A serine at the end of a helix sits in the middle of this binding site, offering both its small side chain and its backbone to a partner. It belongs to an archaeal DUF5655 domain-containing protein, and the binder is a nanobody (VHH). Every verdict on binding here comes from a computed assessment of a modelled structure, with nothing measured.

Target sequence: MSIDEKSEKLSLSDHLARLSEPARNMLMDIRDYVLSLPSVIEEIRPHRIVYSKGFNMRIFMDIEPAMNMLAVNIKTESRAPPSRILLRSINQLQDLYGMIRKAYEHA

Starting nanobody: QVQLVESGGGLVRTGGSLRLSCAASGSTFSNNLFKWYRQAPGLQREWIATIKSSGSVIYASSVEGRFTGSRENEETVYLYLNNLEPEDTAVYYCEVLDTLDLEHYWGQGTQVTVSS

Computed backbone of the complex, before any changes:
Amino acid sequence: MSIDEKSEKLSLSDHLARLSEPARNMLMDIRDYVLSLPSVIEEIRPHRIVYSKGFNMRIFMDIEPAMNMLAVNIKTESRAPPSRILLRSINQLQDLYGMIRKAYEHA
Amino acid sequence: QVQLVESGGGLVRTGGSLRLSCAASGSTFSNNLFKWYRQAPGLQREWIATIKSSGSVIYASSVEGRFTGSRENEETVYLYLNNLEPEDTAVYYCEVLDTLDLEHYWGQGTQVTVSS
């Protein structure tokens, strides 16, 4: 048994292994965009990937991977409830990125 | 160890143009994001643009349309500064983020000075 320092850490690859190829490609594309914004912190959790604005640790979105799709929860800027978007096709990503950018800027 | 070196800064008149370069060495990057920032005297560092591994670029609204980022390869990116104004005077910094291990590396910066 190899028990050094690796143990129970969840990783991006754990989430990727459970996804279909199209969902994996969408996740990597979204991740690339989100990490392109300044001062973003990524946290890998068992059922979701959480993104926060680093200095204030303000969560502005998360992604729930599910086999053939992704559920993206985006915290809108005003007093509105978070938006939940179900992604099944890469064609949805351009509109999504606008929403993500807006949520990031108001976090 | 990864080393980042910015270059191409200098003194230029209002309305002028410069090309900044950022070169990374010391590691193999399979997926990376290069980010440009600037810091004027007495102000906080301001994000300007991110050049994704694909070569696509996203910009801060303050510079969109005037500045253009581009990628030469996995190790080198550029920032073209056009229609420069005195407000653009700053030290310009490059950061690279390796998206696999989330390691951040910074250069020492290159000075851009825009005179009237």

Numbering runs sequentially along each chain, not by an antibody scheme. The serine is target Ser36, and nanobody Lys35, Thr50, Lys52 and Ile58 gather around it. Next door, target Leu35 meets nanobody Leu33 and Thr99. Each variant is made from the best design so far, called the incumbent.

Q: What does K52L+L102N do? In CDR2, Lys52 rests against target Ser36, while Leu102 in CDR3 grazes target Arg31, Leu35 and Glu42.

A: The variant underperforms badly in silico, and no reliable pose emerges. A charge is lost in one loop and a hydrophobic side chain in another, so this result alone cannot assign the blame.

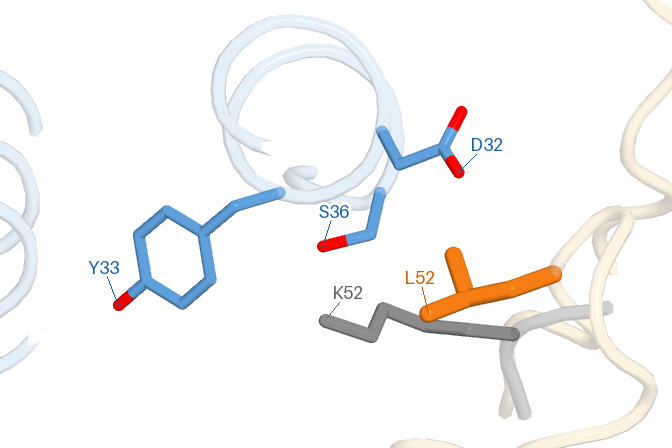
K52L near target Asp32, Tyr33 and Ser36, with the old side chain in gray, the new one in orange and target residues in blue. Dashes in these pictures mark polar contacts in a single prediction; the discussion ignores those that don't recur across predictions.

Q: What about L102A, which shortens the leucine that skims target Arg31, Leu35 and Glu42?

A: It is predicted to bind much more weakly, with no dependable placement on the target. Such light contacts hardly explain the loss. Perhaps the leucine also helps hold CDR3 in shape.

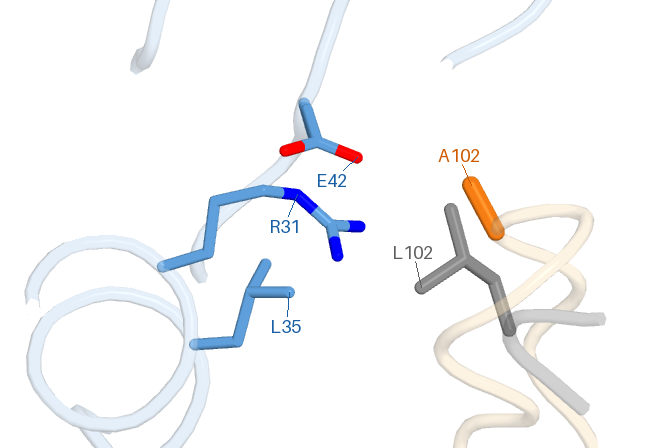
L102A beside target Arg31, Leu35 and Glu42.

Q: Thr99 in CDR3 lies against target Leu35 and hydrogen-bonds through its own backbone to target Arg31. How does T99Q fare?

A: The predicted effect is strongly negative, and the pose is uncertain. Glutamine has the same backbone, which suggests that the compact, branched threonine side chain matters for packing or for positioning the loop.

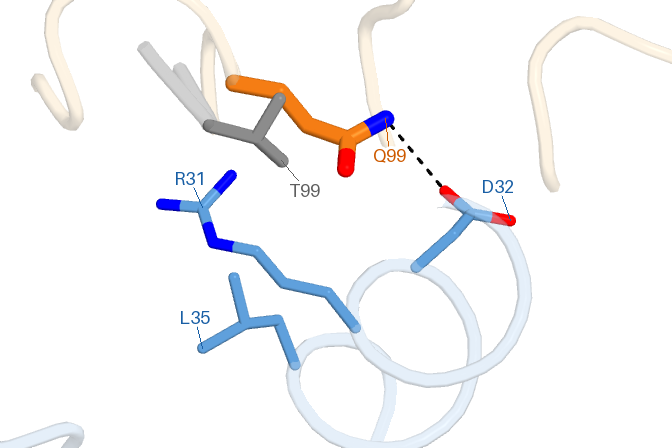
T99Q with target Arg31, Asp32 and Leu35.

Q: Leu33 in CDR1 makes a hydrophobic contact with target Leu35. What happens with L33K?

A: Predicted binding is far weaker, and the model settles on no clear arrangement. A likely cost is putting a charge where two leucines shield each other from water.

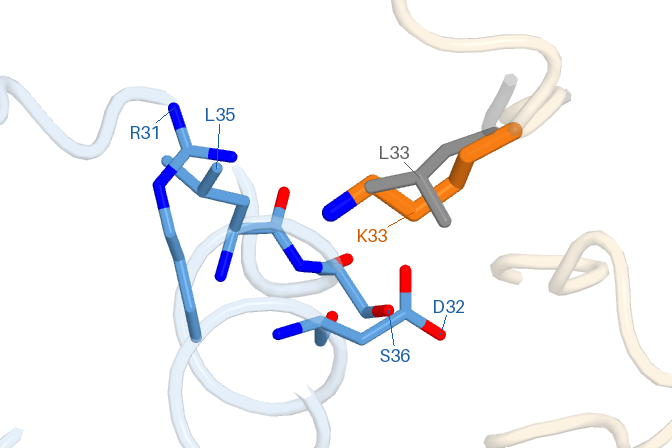
L33K laid onto the earlier design's pose, with target Arg31, Asp32, Leu35 and Ser36.

Q: S53K+L102I changes a CDR2 serine that brushes target Asp32, plus the CDR3 leucine near target Arg31, Leu35 and Glu42. What is the result?

A: The predicted effect is about neutral, so the incumbent stays. Ile102 keeps the same light contacts. Lys53 finds no lasting partner, though neighboring Lys52 gains a salt bridge to target Asp32. Isoleucine seems a workable substitute for leucine, at least in this pairing.

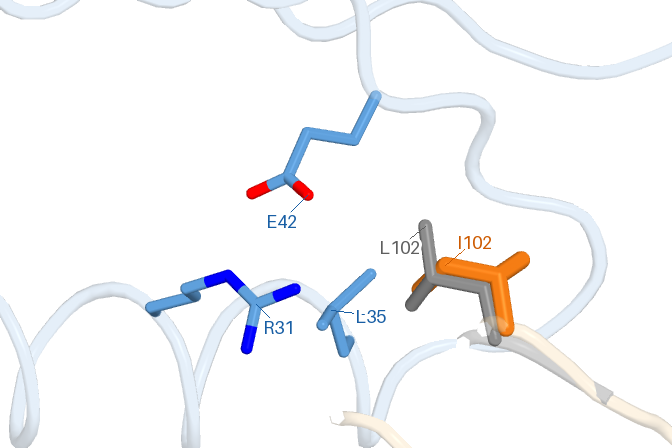
L102I next to target Arg31, Leu35 and Glu42.

Q: Thr50 in CDR2 sits against target Ser36 and hydrogen-bonds to its backbone. Does T50S change anything?

A: It performs about level with the incumbent in silico and is not adopted. Ser50 preserves both the hydrogen bond and the packing, so threonine's extra methyl group appears dispensable.

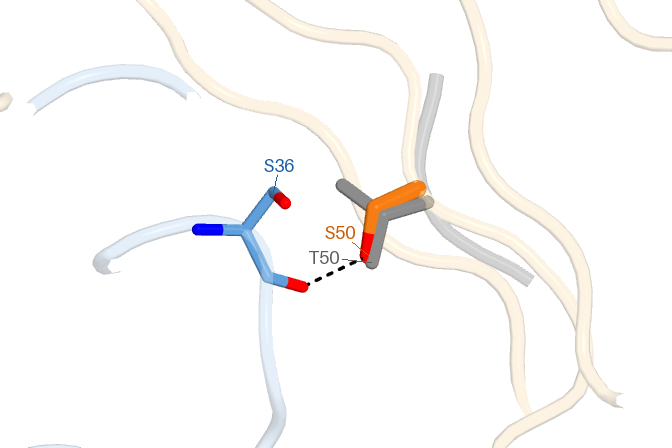
T50S and target Ser36.

Q: What does L102N do alone, replacing the leucine at the fringe of target Arg31, Leu35 and Glu42?

A: The variant is predicted to bind far more weakly and has no trustworthy pose. Asparagine is close to leucine in size but polar, pointing to a need for hydrophobic character. This edit could account for the K52L+L102N result by itself.

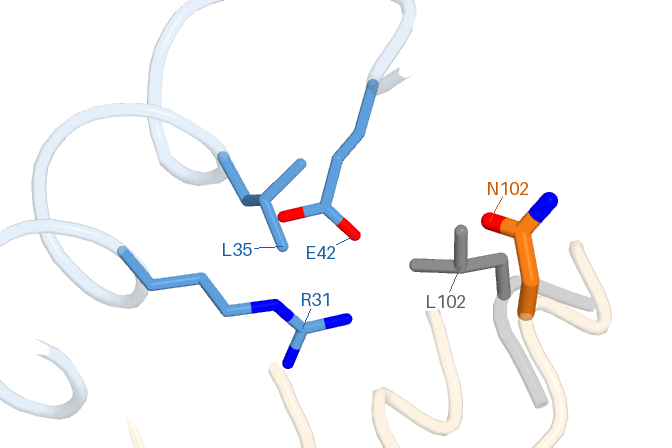
L102N overlaid on the earlier design's pose, near target Arg31, Leu35 and Glu42.

Q: L33I+L102I swaps two leucines for their isomer, one resting on target Leu35 and the other grazing target Arg31, Leu35 and Glu42. How does it compare?

A: It underperforms by a wide margin in silico, leaving no reliable contacts to inspect. Since L102I is tolerated alongside S53K, suspicion falls on L33I, although neither edit is tested alone. Branching closer to the backbone may spoil the fit against target Leu35.

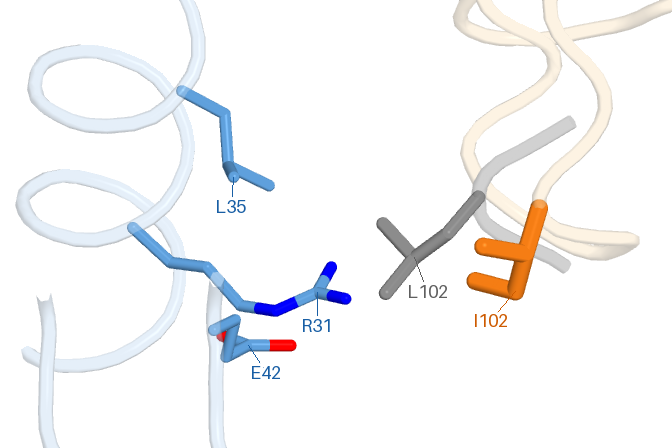
L102I placed on the earlier design's pose, with target Arg31, Leu35 and Glu42.

Q: Leu97 in CDR3 only just reaches target Leu35. What comes of L97F?

A: A large negative effect is predicted, with no well-defined complex. The rigid, bulkier ring may crowd the interface or the nanobody's own loop.

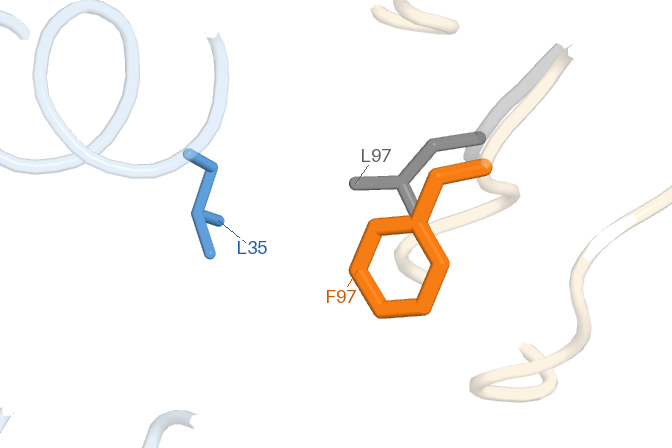
L97F superimposed on the earlier design's pose, beside target Leu35.

Q: Nanobody Lys35, in CDR1, hydrogen-bonds to the backbone of target Leu35 and Leu37 and leans on target Ser36. What does K35F do?

A: Binding is predicted to be much weaker, and the docking becomes uncertain. Helix ends often expose carbonyl oxygens that suit a lysine's amino group. Phenylalanine's side chain cannot donate those hydrogen bonds, which probably explains the loss.

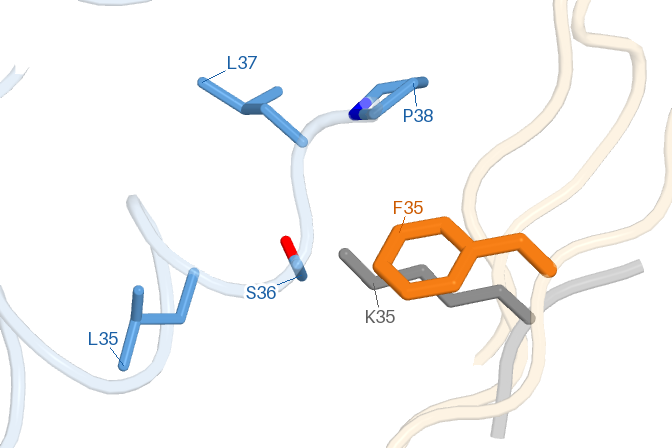
K35F with target Leu35, Ser36, Leu37 and Pro38.

Q: L102W puts a large aromatic in place of the leucine that lightly touches target Arg31, Leu35 and Glu42. What follows?

A: The variant heavily underperforms in silico and lacks a convincing pose. Hydrophobicity alone seems insufficient. Taken together, alanine, asparagine, isoleucine and tryptophan suggest that this position prefers a medium-sized aliphatic side chain.

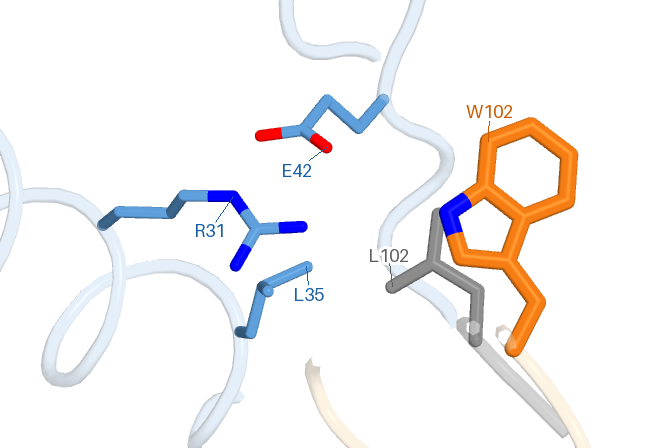
L102W laid onto the earlier design's pose, by target Arg31, Leu35 and Glu42.

Q: Ile58 in CDR2 nestles against target Tyr33 and Ser36. How does I58T fare?

A: It is predicted to bind far more weakly, with its position on the target unresolved. Threonine keeps the branching but is smaller and brings a hydroxyl to what is probably a hydrophobic contact.

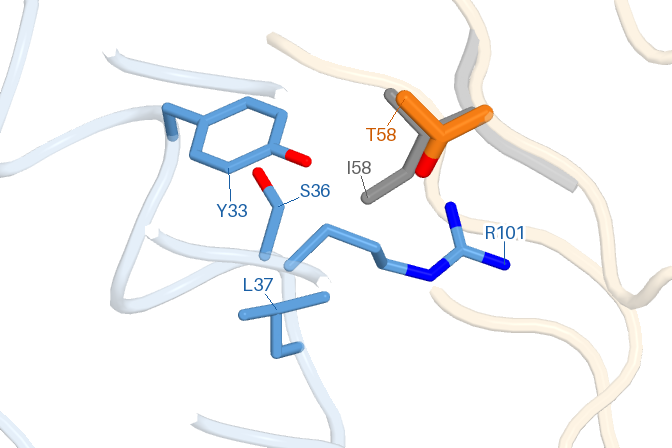
I58T set on the earlier design's pose, with target Tyr33, Ser36, Leu37 and Arg101.

Q: And I58V, at that same contact with target Tyr33 and Ser36?

A: This variant outperforms in silico and becomes the incumbent. Val58 still rests on target Tyr33 but no longer on Ser36. Valine and threonine are nearly the same shape, so polarity is the likely trouble with I58T. The contacts do not show why valine beats isoleucine.

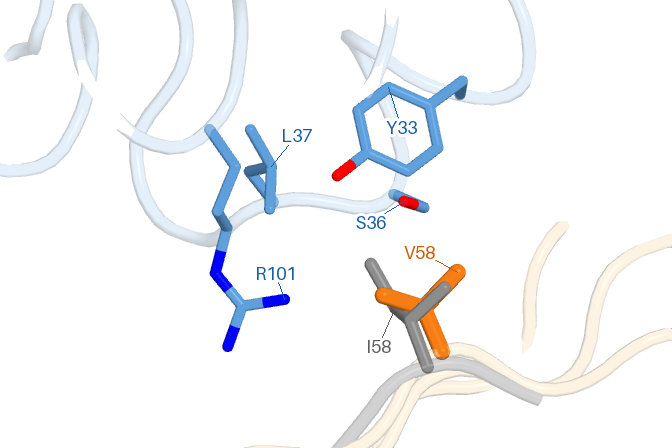
I58V among target Tyr33, Ser36, Leu37 and Arg101.

Q: With Val58 in place, what does L97D+T99I do? In CDR3, Leu97 skims target Leu35, while Thr99 lies against it and makes a backbone hydrogen bond to target Arg31.

A: The predicted effect is sharply negative, and no reliable pose is found. Aspartate may put a charge in a greasy spot, or the loop may depend on threonine's size and hydroxyl. The two edits cannot be separated here.

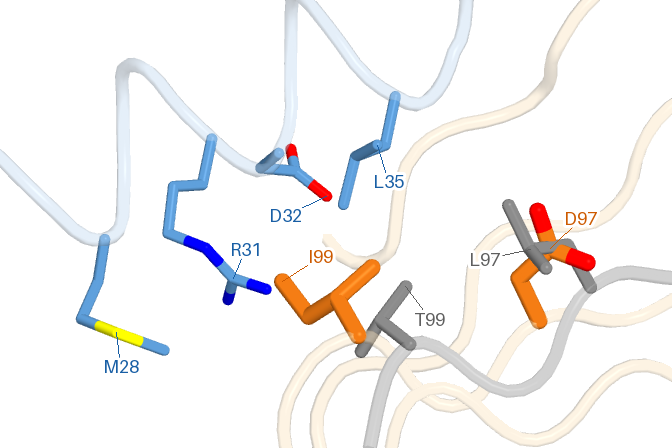
L97D+T99I with target Met28, Arg31, Asp32 and Leu35.

Q: N31S+T50L alters a CDR1 asparagine that brushes target Asp32 and the CDR2 threonine bonded to the backbone of target Ser36. Where does it land?

A: It underperforms severely in silico, without a settled binding mode. T50L is the likelier cause, since leucine adds bulk and lacks the hydroxyl shared by threonine and serine, but N31S may contribute.

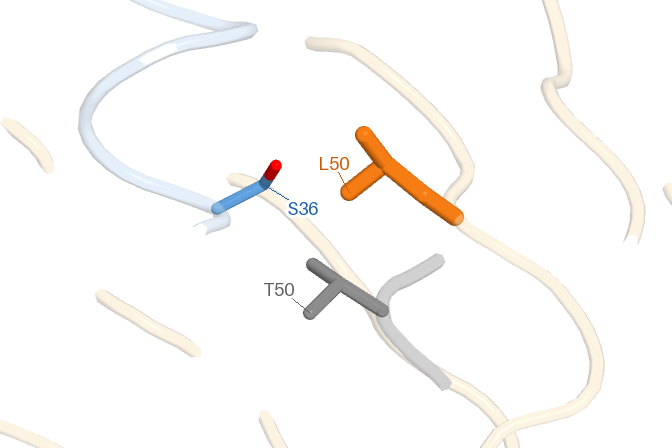
T50L beside target Ser36.

Q: In the incumbent, Lys52 of CDR2 lies against target Asp32. What does K52L do by itself?

A: The predicted effect is positive, and K52L joins I58V in the incumbent. Leu52 makes only glancing contact with target Asp32 and Ser36, which does not readily explain the gain. The result does suggest that L102N is the harmful half of K52L+L102N, and that a useful edit can hide in a losing pair.

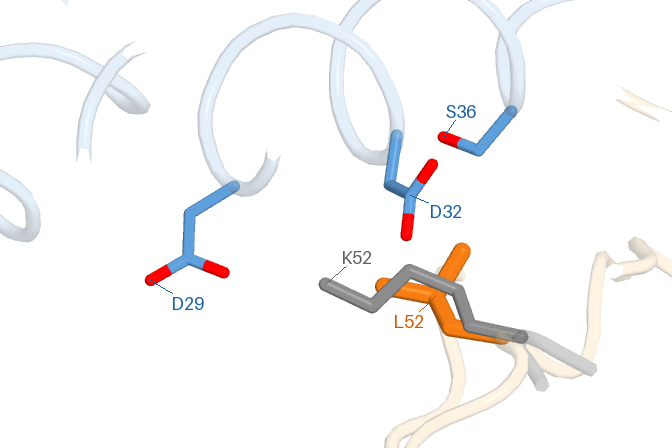
K52L with target Asp29, Asp32 and Ser36.

Q: Asn31 in CDR1 now hydrogen-bonds to target Asp32, while His104 in CDR3 has no persistent target contact. How does N31R+H104S perform?

A: It is predicted to bind more tightly, and both edits are carried forward. Nanobody Arg31 forms salt bridges with target Asp29 and Asp32 and presses against target Met28 and Asp32. A long, positive side chain suits two acids about one helical turn apart. Ser104 has no steady partner, so arginine is the plausible driver, though no variant isolates it.

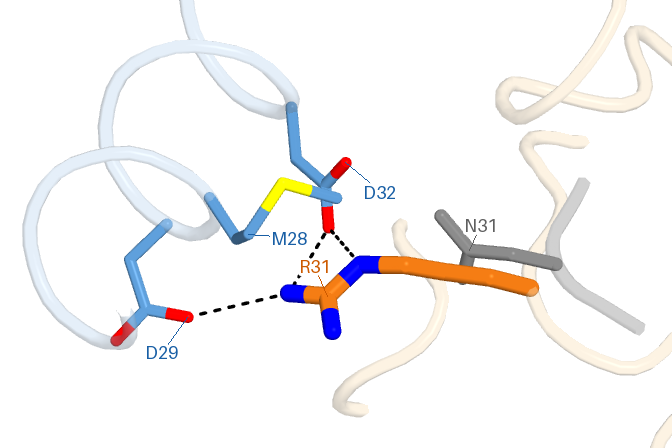
N31R with target Met28, Asp29 and Asp32.

Q: Glu103 in CDR3 makes no consistent contact with the target. What does reversing its charge with E103K do?

A: Predicted binding is essentially unchanged, and the incumbent keeps its glutamate. Lys103 has no regular partner either, so the charge here probably matters little to the interface.

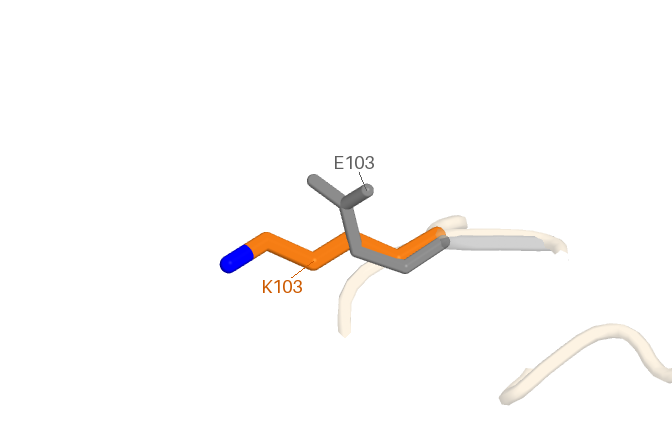
E103K, with no target residue close enough to be drawn.

Q: What about L52Y+T99Y? Nanobody Leu52 grazes target Asp32 and Ser36, and Thr99 holds its contact with target Leu35 and its backbone bond to target Arg31.

A: The variant greatly underperforms in silico and adopts a different pose. Tyr52 lies against target Asp29, Asp32 and Tyr33, hydrogen-bonding to Asp32. Tyr99 meets target Asn25 and Met28 and hydrogen-bonds to target Asp29. The rings may be too large for the original arrangement, and their new contacts apparently do not make up for leaving it.

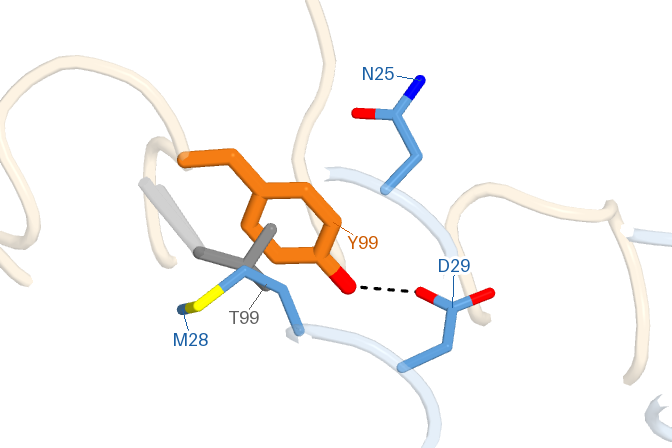
T99Y with target Asn25, Met28 and Asp29, the old binder laid onto the new pose.

The best design overall carries N31R+K52L+I58V+H104S. It is predicted to bind far more tightly than the starting nanobody, and its interface is modelled with confidence.

Final nanobody: QVQLVESGGGLVRTGGSLRLSCAASGSTFSRNLFKWYRQAPGLQREWIATILSSGSVVYASSVEGRFTGSRENEETVYLYLNNLEPEDTAVYYCEVLDTLDLESYWGQGTQVTVSS

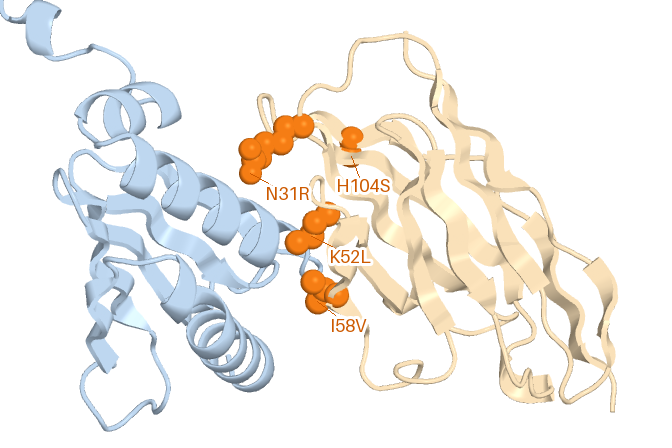
The whole final complex, with the target in pale blue, the binder in pale orange and side chains that differ from the start as orange spheres.

For this target, the predictions favor a binder that hydrogen-bonds to the backbone at the helix end. Nanobody Lys35 does so at target Leu35, and a small hydroxyl side chain at nanobody position 50, threonine or serine, does so at target Ser36. Around these bonds they favor compact packing, with nanobody Leu33 and Thr99 on target Leu35 and nanobody Val58 on target Tyr33. Framework Trp47 covers target Pro38, while the backbones of nanobody Tyr59 and Thr99 bond to target Arg101 and Arg31, respectively.

Toward the edges, the predictions favor leucine over lysine at nanobody position 52 and a medium aliphatic residue at 102. Arginine at nanobody position 31, tested only together with H104S, complements target Asp29 and Asp32.

They disfavor polar or charged replacements at nanobody positions 33, 58 and 102, and aromatic rings at 35, 97 and 102. Every variant that replaces nanobody Leu33, Leu97 or Thr99 is predicted to bind much more weakly, though some carry a second edit. A light contact is no promise that a residue is free to change, and even a conservative swap deserves a test of its own.